# A minibinder for a mycobacterial NmrA-like protein

This site posed a problem of mixed chemistry. It combined a strand edge, whose backbone offered hydrogen bonds, with a helical face where small hydrophobic residues lay among polar and charged ones. A binder had to cover the greasy surface without stranding polar groups. The target was an NmrA-like domain-containing protein from Mycobacterium, and the binder had 63 residues. All structures and outcomes here were computed, and none was confirmed by experiment.

Target sequence: MALSVVGAQVMPDSGYNTAKAAQENLIKNSGRPYSIVRATPFYEFALGLADSATDGDVVRLPPALFRPIAADDVATAVARAAVARPTNAVLEIAGPEAMGMDDFVRLGLAANGDQRRVVTDAQAPYFGAVIDDHTLAPDETATIFATRYSDWIDADSSRRI

Starting binder: MKVTVEDDDDYVRFYYDGSDHPVVIIYKYDDGTLYIEQFKGLTEEEAREFFKVAIEVFEKFFQ

Initially, the binder's fourth strand paired with the target's Met1 and Leu3, while its helix lay along target residues 72 to 82. A script chose the changes, and each trial was compared with the best design so far, called the reference. Changed residues always belong to the binder, and their contact partners to the target.

## The binder's helix and its neighbours

Trial 1 changed Ala47 to Gly and Phe62 to Leu, and predicted affinity came out behind the reference. Ala47, in the helix, had packed on target Ala79, while Phe62, in the tail, had grazed Tyr16 and Phe45. The variant had no reliable pose. Glycine removes a methyl group and loosens helices, which may have contributed.

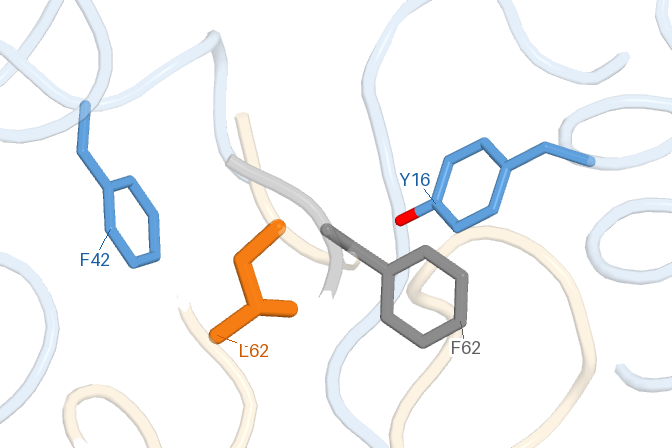
Phe62 to Leu, laid onto the earlier pose near target Tyr16 and Phe42, with the old side chain gray, the new one orange and target residues blue. Throughout, dashed lines are the polar contacts of just the one model drawn; the description keeps to bonds found in a majority of the models.

Trial 2 combined Phe51 to Tyr with Gln63 to Thr, a pair predicted to disfavor binding. Helix residue Phe51 had covered target Ala75, Val78, Ala79 and Ala82, whereas terminal Gln63 had no steady partner. No placement could be trusted afterwards. Tyrosine's hydroxyl plausibly suited that nonpolar patch poorly.

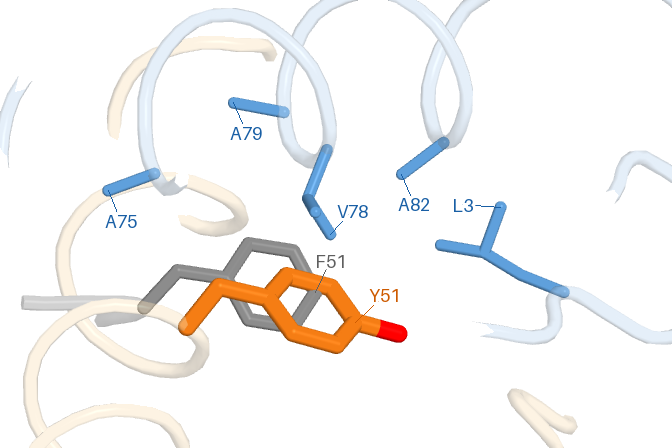
Phe51 to Tyr, with target Leu3, Ala75, Val78, Ala79 and Ala82.

For trial 3, Leu34 to Glu, Arg48 to Met and Phe51 to Tyr, the computed verdict was a loss. Leu34 had paired its backbone with target Leu3, and Arg48, in the helix, had made a salt bridge to Asp72 and a hydrogen bond to Thr76. Methionine can replace neither of arginine's bonds, but the pose was uncertain and any of the three could have been responsible.

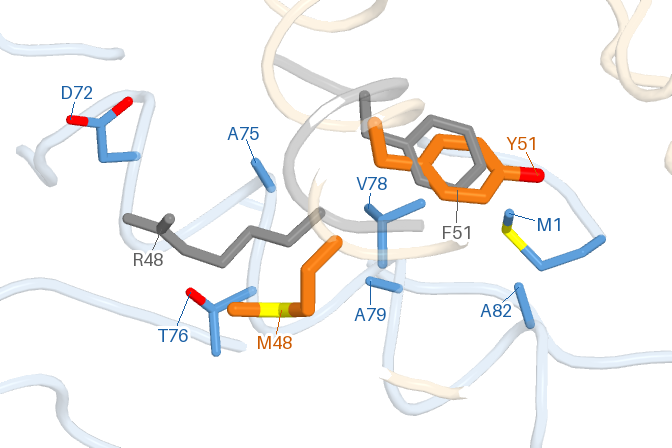
Phe51 to Tyr and Arg48 to Met, with target residues including Asp72, Thr76 and Val78.

With Ala47 to Val and Arg48 to Lys in trial 4, the binder was predicted to outperform the reference, and replaced it. Valine reached target Ala82 as well as Ala79. Lysine kept the bonds to Asp72 and Thr76 and added packing on Ala75. The binder's Glu44 also gained Val83, and its Phe51 gained Val5, suggesting a snugger fit with the polar links intact.

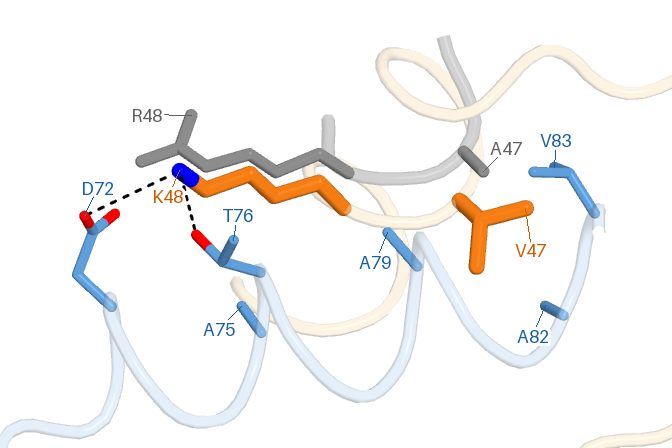
Arg48 to Lys and Ala47 to Val, with target residues including Asp72, Thr76, Ala79 and Ala82.

Trial 5 made Asp30 to Pro, Lys52 to Met and Ile55 to Leu; modelled affinity came out ahead, and all three were kept. In the helix, Met52 gave up lysine's salt bridge to target Asp72 but still packed on Ala75, and Leu55 stayed on Phe42. Loop position 30 had no steady contact either way. That salt bridge seemed dispensable, perhaps because binder Lys48 already served Asp72.

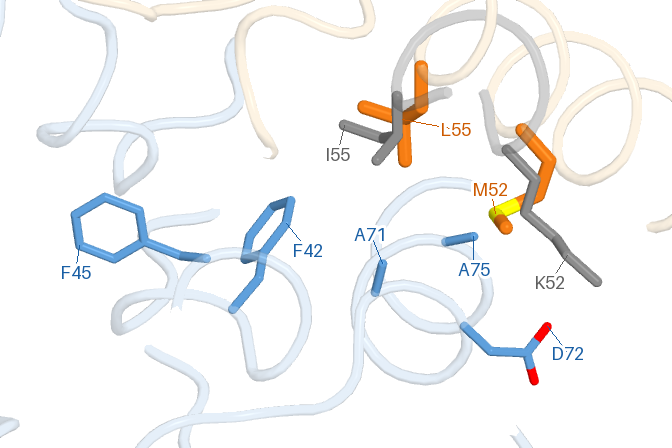
Lys52 to Met and Ile55 to Leu, with target Phe42, Phe45, Ala71, Asp72 and Ala75.

Taken together, Glu44 to Asp, Lys48 to Met and Met52 to Phe in trial 6 were predicted to disfavor binding strongly. These helix residues had supplied salt bridges to target Arg80 and Asp72 and packing on Ala75, respectively. The variant found no dependable pose. Shortening one charged side chain and neutralizing another probably endangered both bridges.

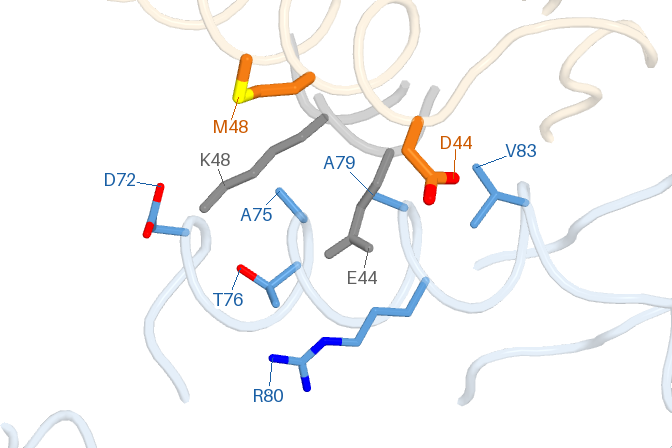
Lys48 to Met and Glu44 to Asp, laid onto the earlier pose beside target Asp72, Thr76 and Arg80.

For Thr33 to Asn and Phe51 to Ser in trial 7, the prediction was a large loss. Strand residue Thr33 had rested on target Gln23, and Phe51 on Val5, Val74, Ala75 and Val78. Although no reliable pose emerged, small, polar serine seemed unlikely to fill the ring's place.

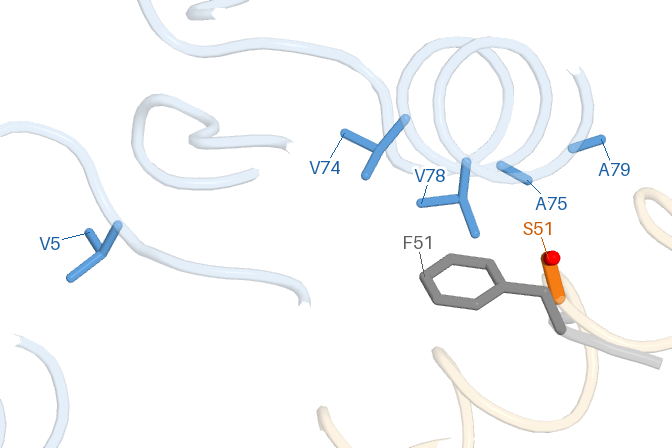
Phe51 to Ser, with target Val5, Val74, Ala75, Val78 and Ala79.

## The strands and the target's strand edge

With Val24 to Leu and Glu37 to Lys in trial 8, the binder surpassed the reference in the model, and both changes were carried forward. Position 24, in the third strand, had no steady contact before or after. Glu37, in the fourth, had brushed target Met1 and Arg32, while lysine had no lasting partner. The contacts did not explain the gain.

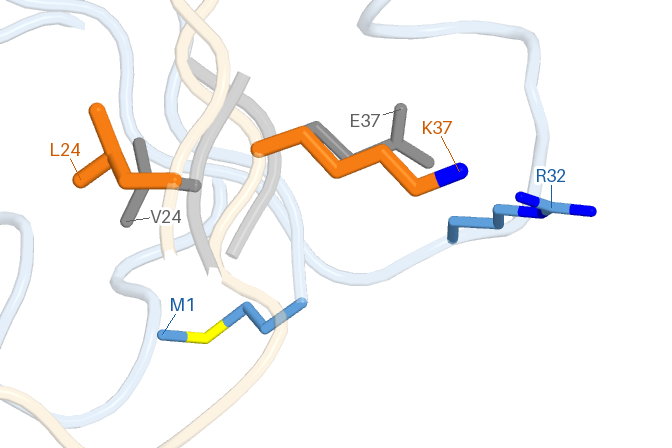
Glu37 to Lys and Val24 to Leu, with target Met1 and Arg32.

Trial 9 changed Asp9 to Arg and Tyr35 to Asp, and its predicted affinity came out ahead, making it the reference. Loop position 9 made no steady contact in either form. On the fourth strand, Tyr35 had packed on target Ala2 and Ser4, whereas aspartate hydrogen-bonded to Ser4. A short acceptor may have suited that serine better than a bulky ring.

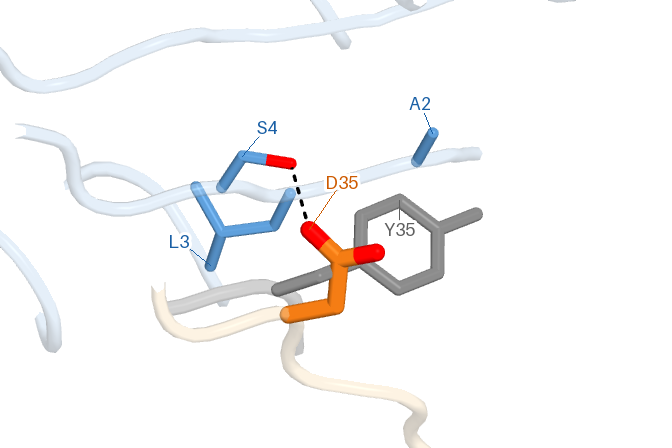
Tyr35 to Asp, with target Ala2, Leu3 and Ser4.

Trial 10 paired Gly32 to Ala with Glu59 to Ile, which appeared in the model to weaken binding greatly. Position 32, on the fourth strand, went from grazing target Val5 to grazing Tyr16. Helix residue 59, previously unengaged, packed on the target's Phe42, Glu44 and Phe45. However, the pose shifted, breaking binder Leu34's backbone bond to Val5 and Asp35's bond to Ser4. The new packing apparently could not repay the lost strand contacts.

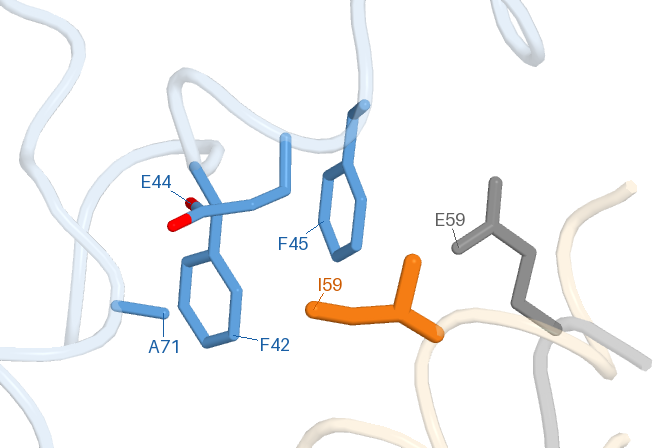
Glu59 to Ile, with the old binder laid onto the new pose near target Phe42, Glu44 and Phe45.

## Where strand and helix share the site

For trial 11, Asp31 to Lys, Phe51 to Met and Met52 to Tyr, the computed result was a heavy loss. Loop position 31 traded faint contacts with target Met11, Ala19 and Gln23 for one with Tyr16. Met51 kept Ala75 and Val78 but lost Val5 and Val74, and Tyr52 kept Asp72 but lost Ala71 and Ala75. The binder shifted and lost its bond to Ser4. Hydrophobicity alone seemed insufficient at position 51, where shape probably mattered too.

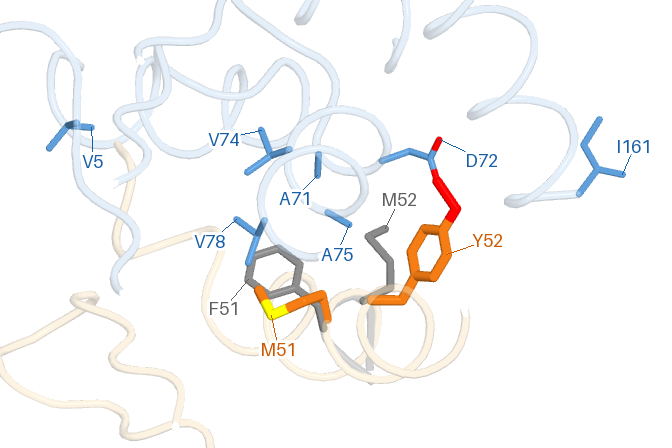
Phe51 to Met and Met52 to Tyr, with target residues including Val5, Asp72, Ala75 and Val78.

With Lys48 to Arg, Phe51 to Glu and Phe62 to Arg in trial 12, the binder was predicted to fall far short of the reference. No trustworthy pose remained. Lys48 had bonded to target Asp72 and Thr76, as arginine did originally, and Phe62 had packed on Gln9. Putting a charge into Phe51's nonpolar patch was the likeliest cause.

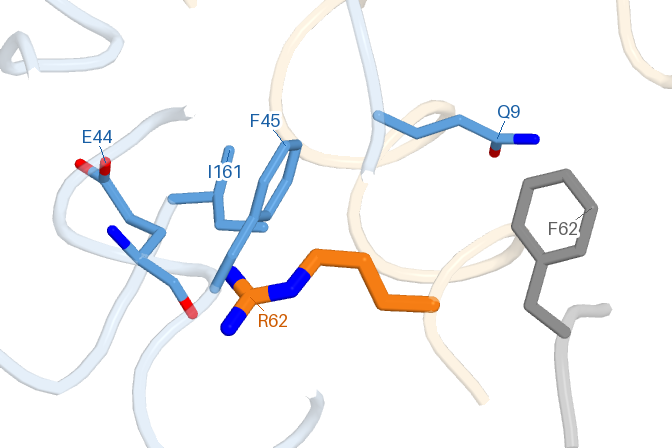
Phe62 to Arg, laid onto the earlier pose near target Gln9, Glu44, Phe45 and Ile161.

Trial 13 changed Thr33 to Leu and Leu34 to Thr, and modelled affinity came out far behind. Leu33 added target Ala19 and Lys20 to the existing Gln23 contact, but Thr34 made only glancing contacts. As the pose shifted, the backbone bonds from binder 34 to Val5 and binder 36 to Leu3 vanished, along with the bond to Ser4. Strand pairing again seemed worth more than extra packing.

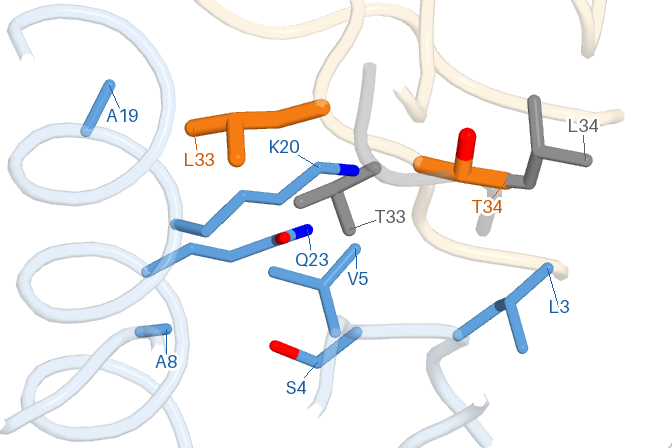
Thr33 to Leu and Leu34 to Thr, with target residues including Leu3, Val5, Ala19 and Gln23.

Together, Asp31 to Ile, Gln38 to Arg and Leu55 to Met in trial 14 were computed to disfavor binding sharply. Asp31 had touched the target only lightly, loop residue Gln38 had packed on Ala82 and bonded to its backbone, and Leu55 had packed on Phe42. Without a credible new pose, the cause remained unclear.

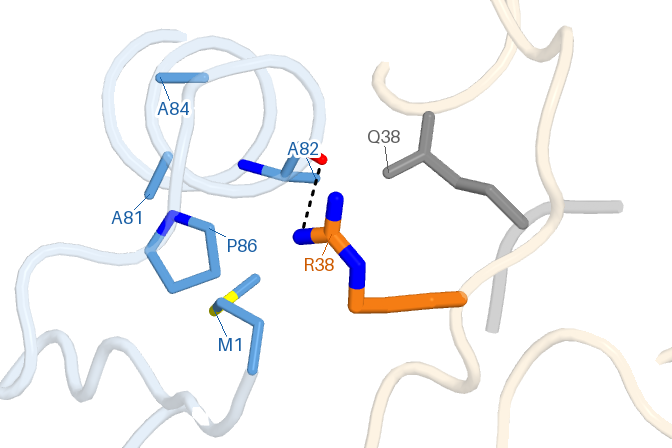
Gln38 to Arg, with target Met1, Ala81, Ala82, Ala84 and Pro86.

For Asp31 to Glu, Leu34 to Arg and Lys48 to Leu in trial 15, the predicted call was a large loss, with no settled pose. Beyond lengthening a lightly engaged loop residue, this put a charge on the strand position paired with target Val5 and removed the partner of Asp72 and Thr76. Either could have been costly.

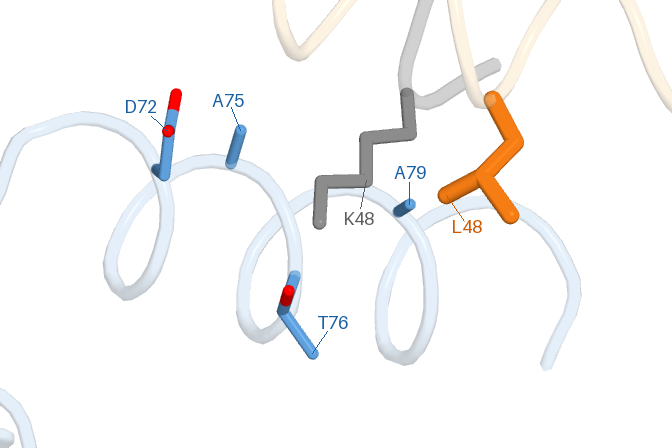
Lys48 to Leu, with target Asp72, Ala75, Thr76 and Ala79.

## The polar rim and adjoining loop

With Lys48 to His and Glu59 to Ile in trial 16, the binder was predicted to beat the reference, and took its place. Histidine replaced the salt bridge with hydrogen bonds to target Asp72's side chain and backbone, retaining the Thr76 bond and Ala75 packing. Ile59 packed on the target's Glu44. The pose shifted, bringing binder Lys28 onto Val10, Ile36 onto Val78 and Phe62 onto Gly48. Position 48 apparently needed hydrogen bonding more than charge. Since Ile59 also featured in trial 10, suspicion for that loss fell on Gly32 to Ala.

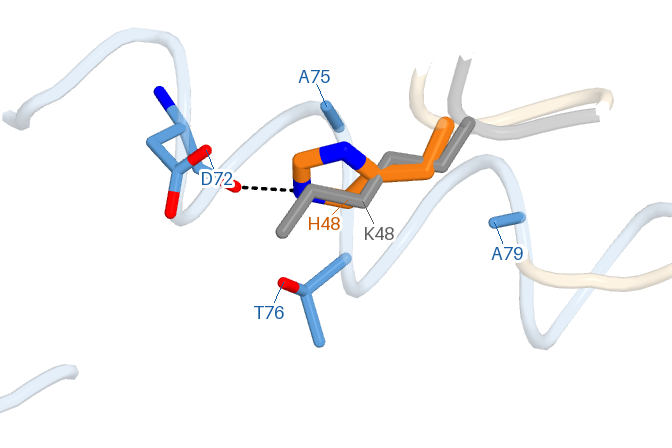
Lys48 to His, with target Asp72, Ala75, Thr76 and Ala79.

Trial 17 made Asp35 to Glu, Phe39 to Trp and Leu42 to Val, and predicted affinity came out behind. Glu35 lost the hydrogen bond to target Ser4. In the loop, Phe39 had packed on Met1, Leu3 and Ala82, but tryptophan only skimmed Met1, while position 42 still just brushed Val83. Binder Ile36 also lost Val78. Both enlarged side chains seemed to fit less well.

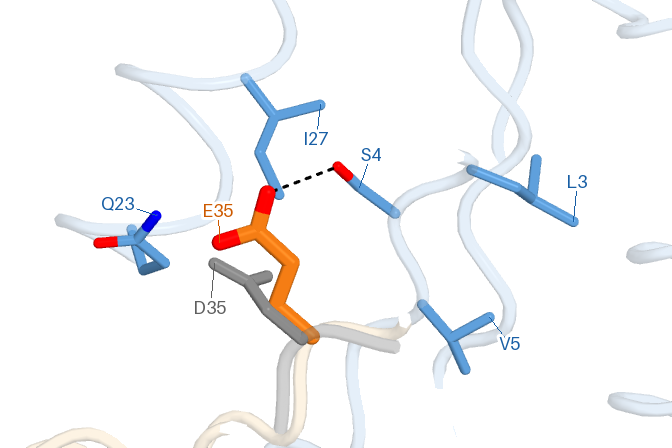
Asp35 to Glu, with target Leu3, Ser4, Val5, Gln23 and Ile27.

## The whole interface

The best design came from trial 16 and carried the changes of trials 4, 5, 8, 9 and 16. It was predicted to bind far better than the start, with a confidently modelled interface.

Final binder: MKVTVEDDRDYVRFYYDGSDHPVLIIYKYPDGTLDIKQFKGLTEEEVHEFFMVALEVFIKFFQ

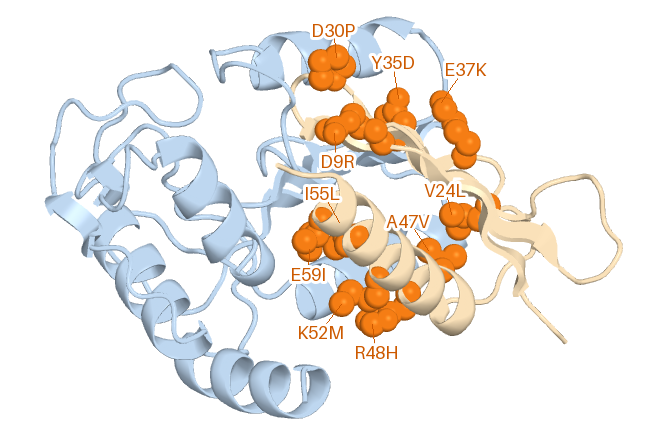
The final complex, with the target pale blue, the binder pale orange and side chains that differ from the start as orange spheres.

Because changes always came in groups, each position's preference remained an inference. On the binder's strand, the predictions favored Leu34 and Ile36 pairing with target Val5 and Leu3, a short acceptor at 35 for Ser4, and glycine at 32, whose backbone finally bonded to Val10. Phenylalanine suited loop position 39, against Met1, Leu3 and Ala82.

On the binder's helix, they favored Phe51 over the target's valines and Ala75, flanked by moderate hydrophobic side chains: Val47, Met52, Leu55 and Ile59. They also favored glutamate at binder 44 for target Arg80, and a hydrogen-bond donor such as histidine at 48 for Asp72 and Thr76. The designs predicted to fare worse suggested avoiding replacements for Phe51, nonpolar residues at 48, polar ones at 34, and extra packing bought at the expense of strand pairing.